The target was a type II toxin-antitoxin system MqsR family toxin from Lactobacillaceae.

Target sequence: MNKQDALIEVKRLVRANRFVLVKRRSSKSMAVTTALAKLIVSKLAITDFVKHEVDRDCPDGYVWIFKTEFGEIYYLKFKFESTIGVKFISFHVSN

Starting minibinder sequence: QMPDADMTPEQRRRRNQRFWRRQYRRFPGYSQREIMRIIIAEAREVLDSTEEVQEIVRYLQRFQ

The two are predicted to dock like this:
Amino acid sequence: MNKQDALIEVKRLVRANRFVLVKRRSSKSMAVTTALAKLIVSKLAITDFVKHEVDRDCPDGYVWIFKTEFGEIYYLKFKFESTIGVKFISFHVSN
Amino acid sequence: QMPDADMTPEQRRRRNQRFWRRQYRRFPGYSQREIMRIIIAEAREVLDSTEEVQEIVRYLQRFQ
């Protein structure tokens, strides 16, 4: 799966409501709502791609990292999971 | 980013200033009202329900 395929797939899965936003309790940042997440992902472009790296918690798994500006700059980290669709490990405003 | 309930008024004001500064950079010459209309129109094209669009409206209102 290359970055263009990942972008197409994340948009497809999010549009189909096949995603979860992981909220981390150690972060006190405002969580991105489901509606805002869908809007931001719909506008995501290939030029927003940052990197594709091995998931530290799953050595056979990979994570996709994007940064995109929609008023704020948002940091997105996600991976694909067979039952959920896409799991957003991170989705928050980047400083 | 802290929830609004945990922010001081000064932290909230600085957060709002950053948000609108970036909006004005993306939409030069547009007012806050015009920018809100553009974002809401985009949301209506992408989201499946009035409730989801209302969430975007509430999100934008936090920065006023």

Every structure and binding outcome described here was predicted by computation, and none was measured.

## Round 1: I56F

The mutation I56F, in the binder's third helix, decreased predicted affinity. Ile56 had rested against Ala35, Leu36 and Leu39, a hydrophobic patch on a target helix. With phenylalanine there, the binder could not be placed reliably, so its new contacts were unknown. A rigid aromatic ring may have been too bulky for the site.

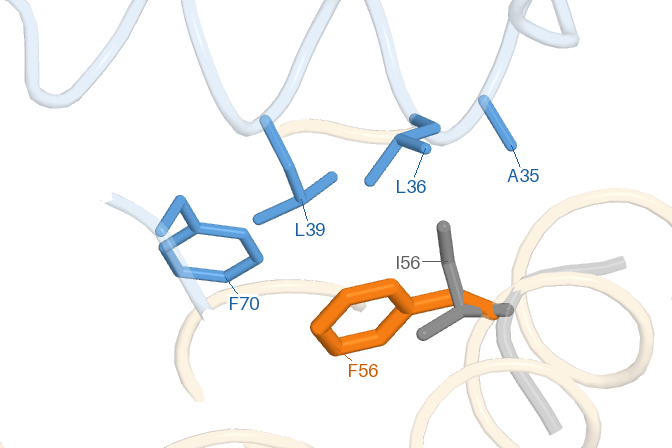
I56F with target Ala35, Leu36, Leu39 and Phe70, showing the old side chain in gray, the new one in orange and the target's residues in blue. These views use one predicted model apiece and draw its polar contacts as dashes; the description keeps to bonds found in a majority of the models.

## Round 2: I56L

I56L made the binder less likely to bind, by the model, than the starting baseline. Leucine kept the contact with target Leu39 but lost Ala35 and Leu36. Leucine and isoleucine are equal in size and differ in where they branch, which suggested that shape mattered here as well as hydrophobicity.

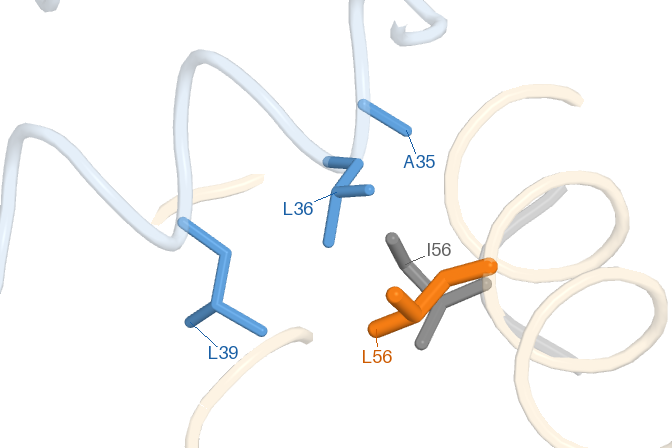
I56L beside target Ala35, Leu36 and Leu39.

## Round 3: E55L

With E55L, also in the third helix, predicted affinity stayed about the same. Glutamate and leucine both lay against target Ala35. That contact apparently did not depend on a charge, and a more hydrophobic side chain found no further partner. The starting design remained the baseline.

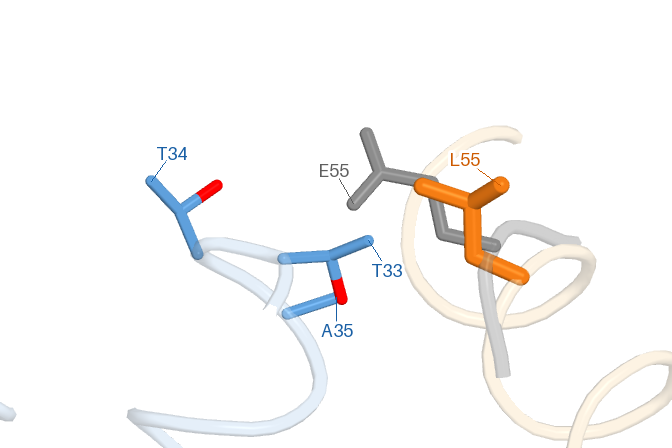
E55L near target Thr33, Thr34 and Ala35.

## Round 4: L47W

L47W, in the loop between the binder's second and third helices, decreased predicted affinity sharply. Leu47 had packed against target Ala35 and Lys38, whose long hydrocarbon stem can serve as a nonpolar surface. The tryptophan variant gave no trustworthy bound arrangement, perhaps because its large indole ring fitted poorly against that helix.

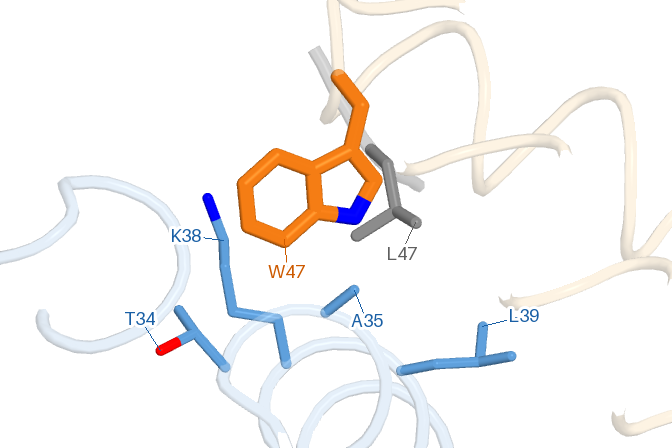
L47W with target Thr34, Ala35, Lys38 and Leu39.

## Round 5: A43S

After A43S, in the second helix, the binder was far more likely to bind, by the model. Alanine and serine each only grazed target Leu39, so the local contact did not explain the gain.

The differences appeared in the third helix. Binder Tyr59 gained a hydrogen bond to the backbone of target Glu72 and packing against target Tyr74, while binder Leu60 met target Phe70. Serine may have subtly altered how the helices sat on the target. The A43S design became the baseline.

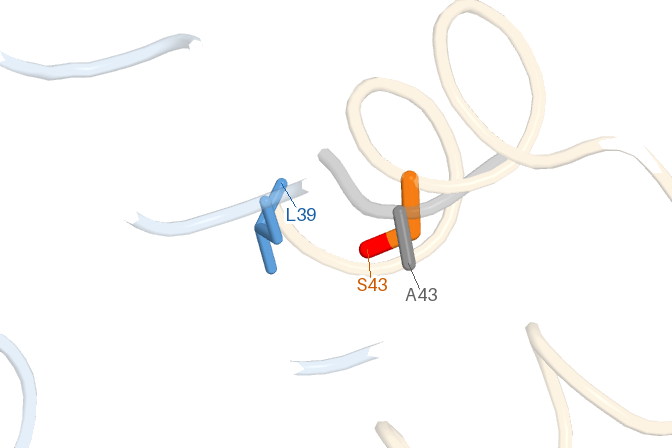
A43S next to target Leu39.

## Round 6: I56L with Ser43

On the new baseline, I56L caused a large decrease in predicted affinity. Leucine again held only target Leu39, giving up Ala35 and Leu36, and added packing between binder Glu52 and target Lys38 did not compensate. The same loss in both backgrounds supported the inference that isoleucine's branch near the backbone helped it cover this patch.

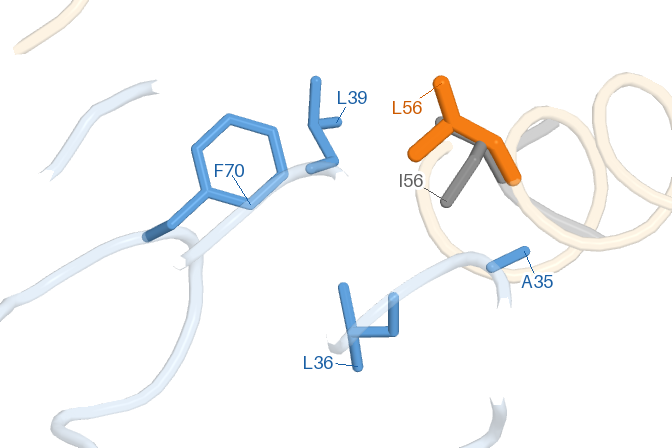
I56L among target Ala35, Leu36, Leu39 and Phe70.

## Round 7: Y24R

Y24R, in the first helix, decreased predicted affinity. Neither tyrosine nor arginine made a consistent contact with the target, although binder Tyr59 lost its packing against target Tyr74. The effect was presumably indirect: the aromatic ring may have supported the binder's own fold in a way that a flexible, charged side chain could not.

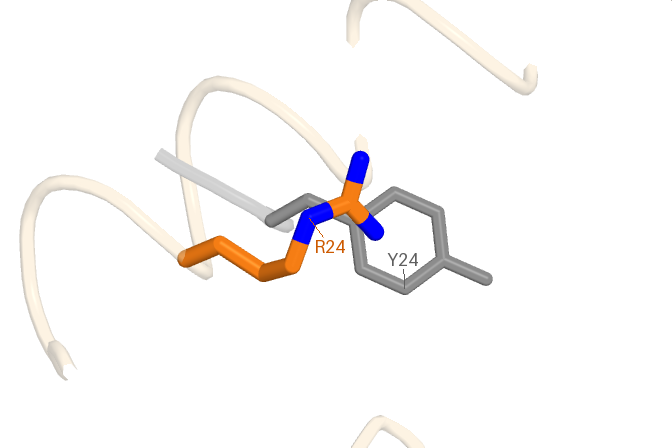
Y24R, with no target residue near enough to be drawn.

## Round 8: S43Y

S43Y left the binder far less likely to bind, by the model. Where serine had only brushed target Leu39, tyrosine pressed against target Leu39, Lys43 and Phe70. However, binder Phe19 lost target Gly71, and binder Tyr59 lost both its hydrogen bond to the target's Glu72 backbone and its packing with target Tyr74. The large ring may have acted as a wedge, gaining contacts of its own at the expense of the wider interface.

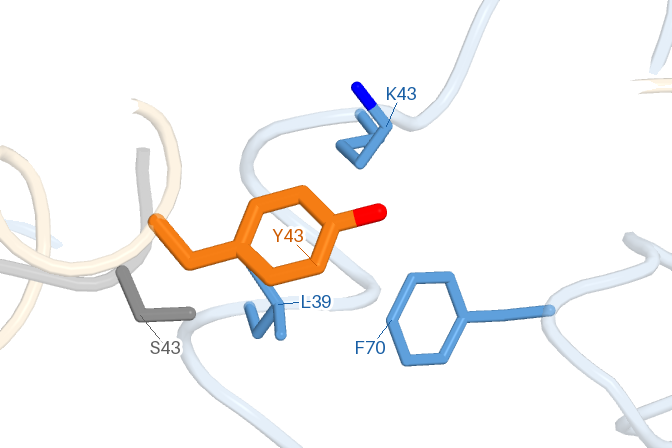
S43Y with target Leu39, Lys43 and Phe70.

## Round 9: R18W

With R18W, in the first helix, predicted affinity decreased steeply. Binder Arg18 had lain against target Glu69 and formed a salt bridge with it, whereas the uncharged tryptophan found no lasting partner. Binder Tyr59 and Leu60 also lost their packing against target Tyr74 and Phe70, respectively. Together these losses probably outweighed the relief of a like-charge approach between binder Asp4 and target Glu72.

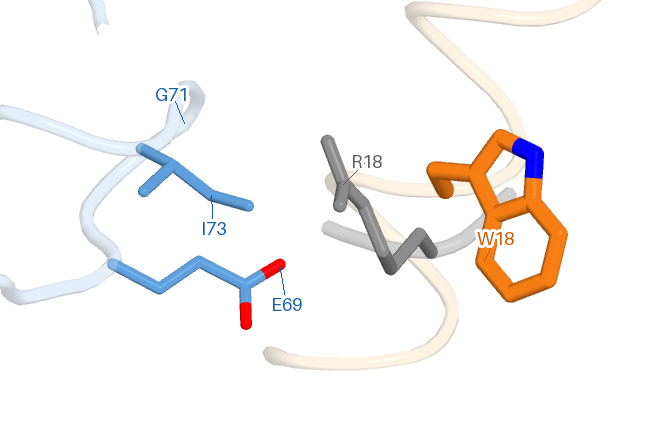
R18W near target Glu69, Gly71 and Ile73.

## Round 10: I56E

The I56E variant was much less likely to bind, by the model. Isoleucine had covered target Ala35, Leu36 and Leu39, and with glutamate no dependable complex emerged. Burying a carboxylate on a nonpolar surface strips away its water without supplying a compensating charge, which was a likely reason for the loss.

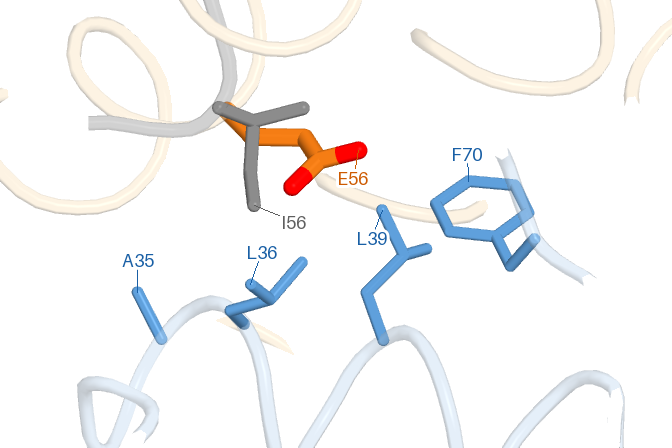
I56E with target Ala35, Leu36, Leu39 and Phe70.

## Round 11: L60M

L60M, in the third helix, decreased predicted affinity. Leucine had packed against target Phe70, but the more flexible methionine held no steady contact. Binder Arg15 and Arg18 also lost their salt bridges to target Glu72 and Glu69, respectively. Binder Arg22 reached target Ile73, and binder Asp4 no longer sat near the like charge of target Glu72, but these changes seemed insufficient to offset the losses.

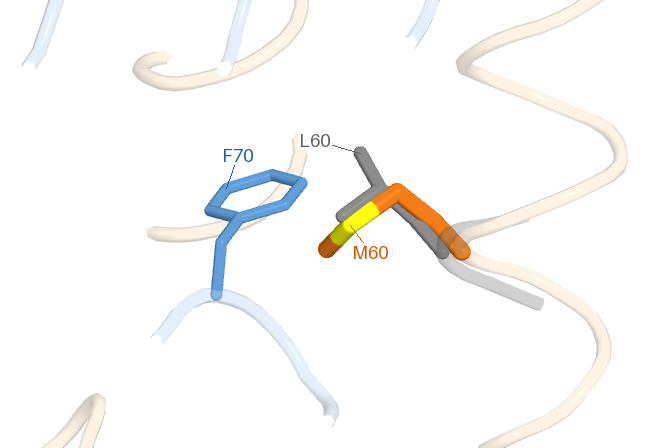
L60M beside target Phe70.

## Round 12: Q61R

Q61R left the binder about as likely to bind as the baseline, by the model. Neither glutamine nor arginine at this third-helix position engaged the target consistently. Both are long polar residues that suit a helix surface, which probably explained the tolerance. The mutation was not kept.

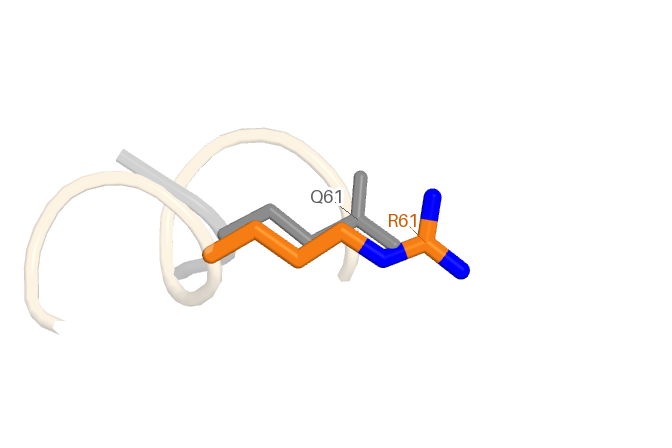
Q61R, with no target residue within drawing range.

## Round 13: Q1D

At the binder's N-terminus, Q1D made little difference to predicted affinity. Gln1 had hydrogen-bonded to the backbone of target Val93 and, through its own backbone, to target Asn95. Aspartate simply rested against Val93. Hydrogen bonds at a chain end compete with water and may have contributed little here. The baseline still carried only A43S.

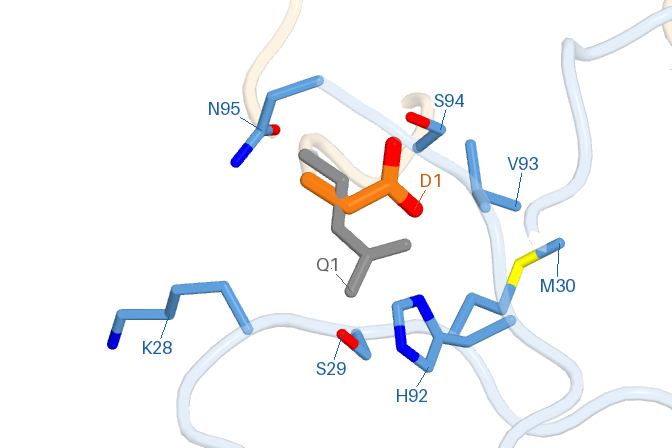
Q1D with target residues including Ser29, Met30, Val93 and Asn95.

## Round 14: Q23M

Q23M, in the first helix, increased predicted affinity. Glutamine had made no persistent target contact, whereas methionine packed against Phe70 and Gly71 in a target loop. Its pliable nonpolar chain plausibly suited the aromatic ring and the accessible backbone at glycine.

Its neighbors also engaged the loop: binder Phe19 met target Glu72, and binder Arg22 packed against target Gly71 and hydrogen-bonded to its backbone. The salt bridges from binder Arg15 and Arg18 disappeared, as did the like-charge approach of binder Asp4 to target Glu72, so those bridges seemed dispensable when the loop was held in other ways. Q23M joined A43S in the baseline.

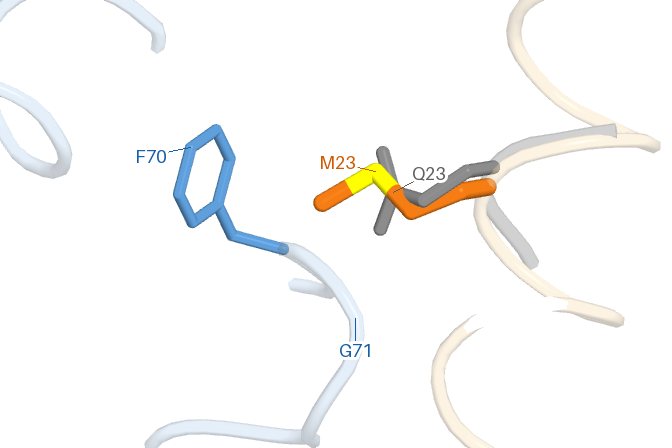
Q23M with target Phe70 and Gly71, the old binder laid onto the new pose.

## Round 15: I39Y

With I39Y, in the second helix, predicted affinity was essentially unchanged. Isoleucine had contacted target Phe70, and tyrosine kept that contact while also reaching target Lys43. Meanwhile binder Arg26 lost its hydrogen bond to the backbone of target Glu69. The gain and loss may have cancelled, and the baseline retained Ile39.

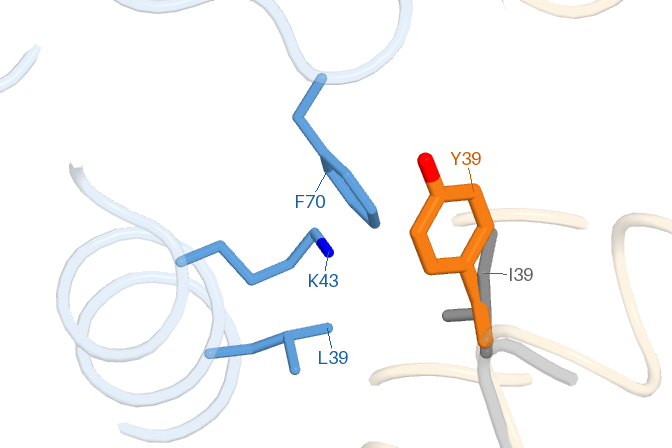
I39Y near target Leu39, Lys43 and Phe70.

## Round 16: D48Q

D48Q, in the loop after the second helix, made binding neither clearly more nor less likely, by the model. Binder Asp48 had formed salt bridges with target Arg15 and Lys38 and a hydrogen bond with target Asn17. Glutamine instead hydrogen-bonded to target Lys38 and the target's Arg15 backbone, while binder Gln1 lost target Ser29. Neutral hydrogen bonds apparently stood in for the charge pairs. Asp48 stayed in the baseline.

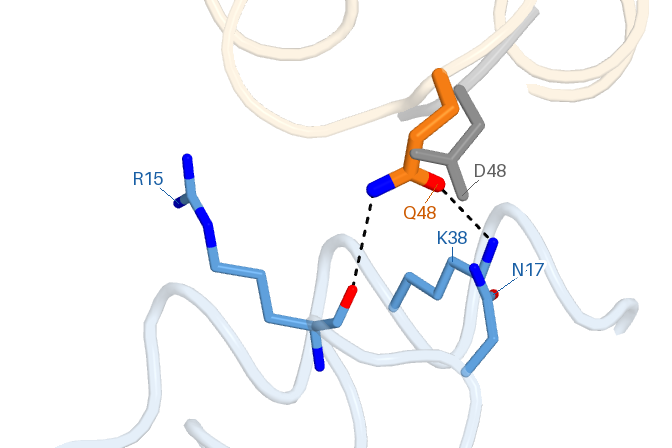
D48Q with target Arg15, Asn17 and Lys38.

## Round 17: E45D

After E45D, near the end of the second helix, predicted affinity held roughly steady. The backbone of binder Glu45 had hydrogen-bonded to target Arg15, which the shorter aspartate scarcely reached. Binder Arg22 also lost its salt bridge to target Glu69 and its hydrogen bond to target Asn95. These polar links seemed to add little overall, and the baseline was unchanged.

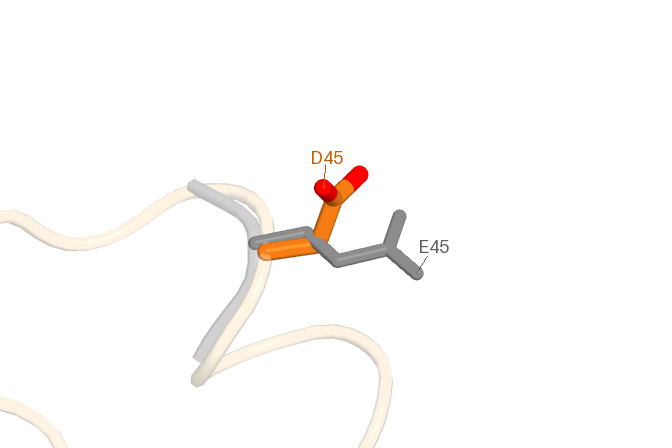
E45D, with no target residue close enough to appear.

## Round 18: L47W with Met23 and Ser43

On this baseline, L47W greatly decreased predicted affinity. Tryptophan kept leucine's contact with target Lys38 but lost Ala35. Nearby, binder Val46 came away from target Ser42, and binder Asp48 lost its salt bridge with target Arg15. Binder Gln1 exchanged target Ser29 for Met30 and binder Arg26 met target Phe70, without making up the difference. As in round 4, the indole was probably too large, and here it appeared to displace its neighbors.

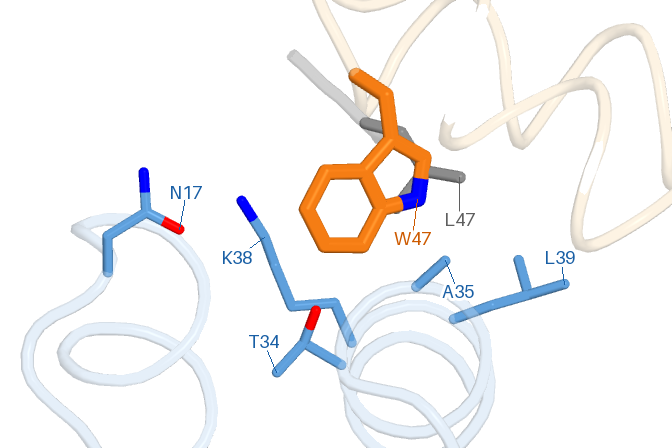
L47W among target Asn17, Thr34, Ala35, Lys38 and Leu39.

## The best design and what the predictions favored

The best design carried Q23M and A43S. It had a confidently predicted interface and was far more likely to bind than the starting design, by the model.

Final sequence: QMPDADMTPEQRRRRNQRFWRRMYRRFPGYSQREIMRIIIAESREVLDSTEEVQEIVRYLQRFQ

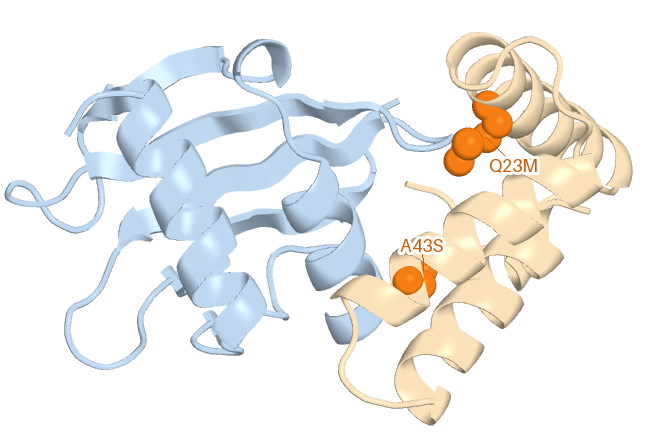
The whole final complex, with the target in pale blue, the binder in pale orange and the side chains changed by Q23M and A43S as orange spheres.

The predictions favored closely fitting aliphatic side chains against the target helix bearing Ala35, Leu36, Lys38 and Leu39. Binder position 56 did best with isoleucine, and position 47 with leucine. At the target loop around Phe70 and Gly71, they favored nonpolar methionine at binder position 23, accompanied by binder Phe19 and Arg22. Binder Tyr59 linked the two regions, touching target Leu36 and Phe70 and hydrogen-bonding to target Tyr74, although it was never varied. Binder position 43 did best with small, polar serine, for reasons its own contacts did not reveal.

Around this core, binder Asp48 and Glu52 paired with target Lys38, binder Glu42 with target Lys43, and binder Arg22 and Arg25 with target Glu69. Some polar links proved replaceable, and the mutations tried at binder positions 1, 39, 45, 48, 55 and 61 barely moved predicted affinity.

The predictions argued against bulky aromatics at binder positions 43, 47 and 56, and against a negative charge or altered branching at 56. Before Met23 was present, they also disfavored R18W, Y24R and L60M. Overall, they favored side chains that filled the target's hydrophobic patches without disturbing the contacts around them.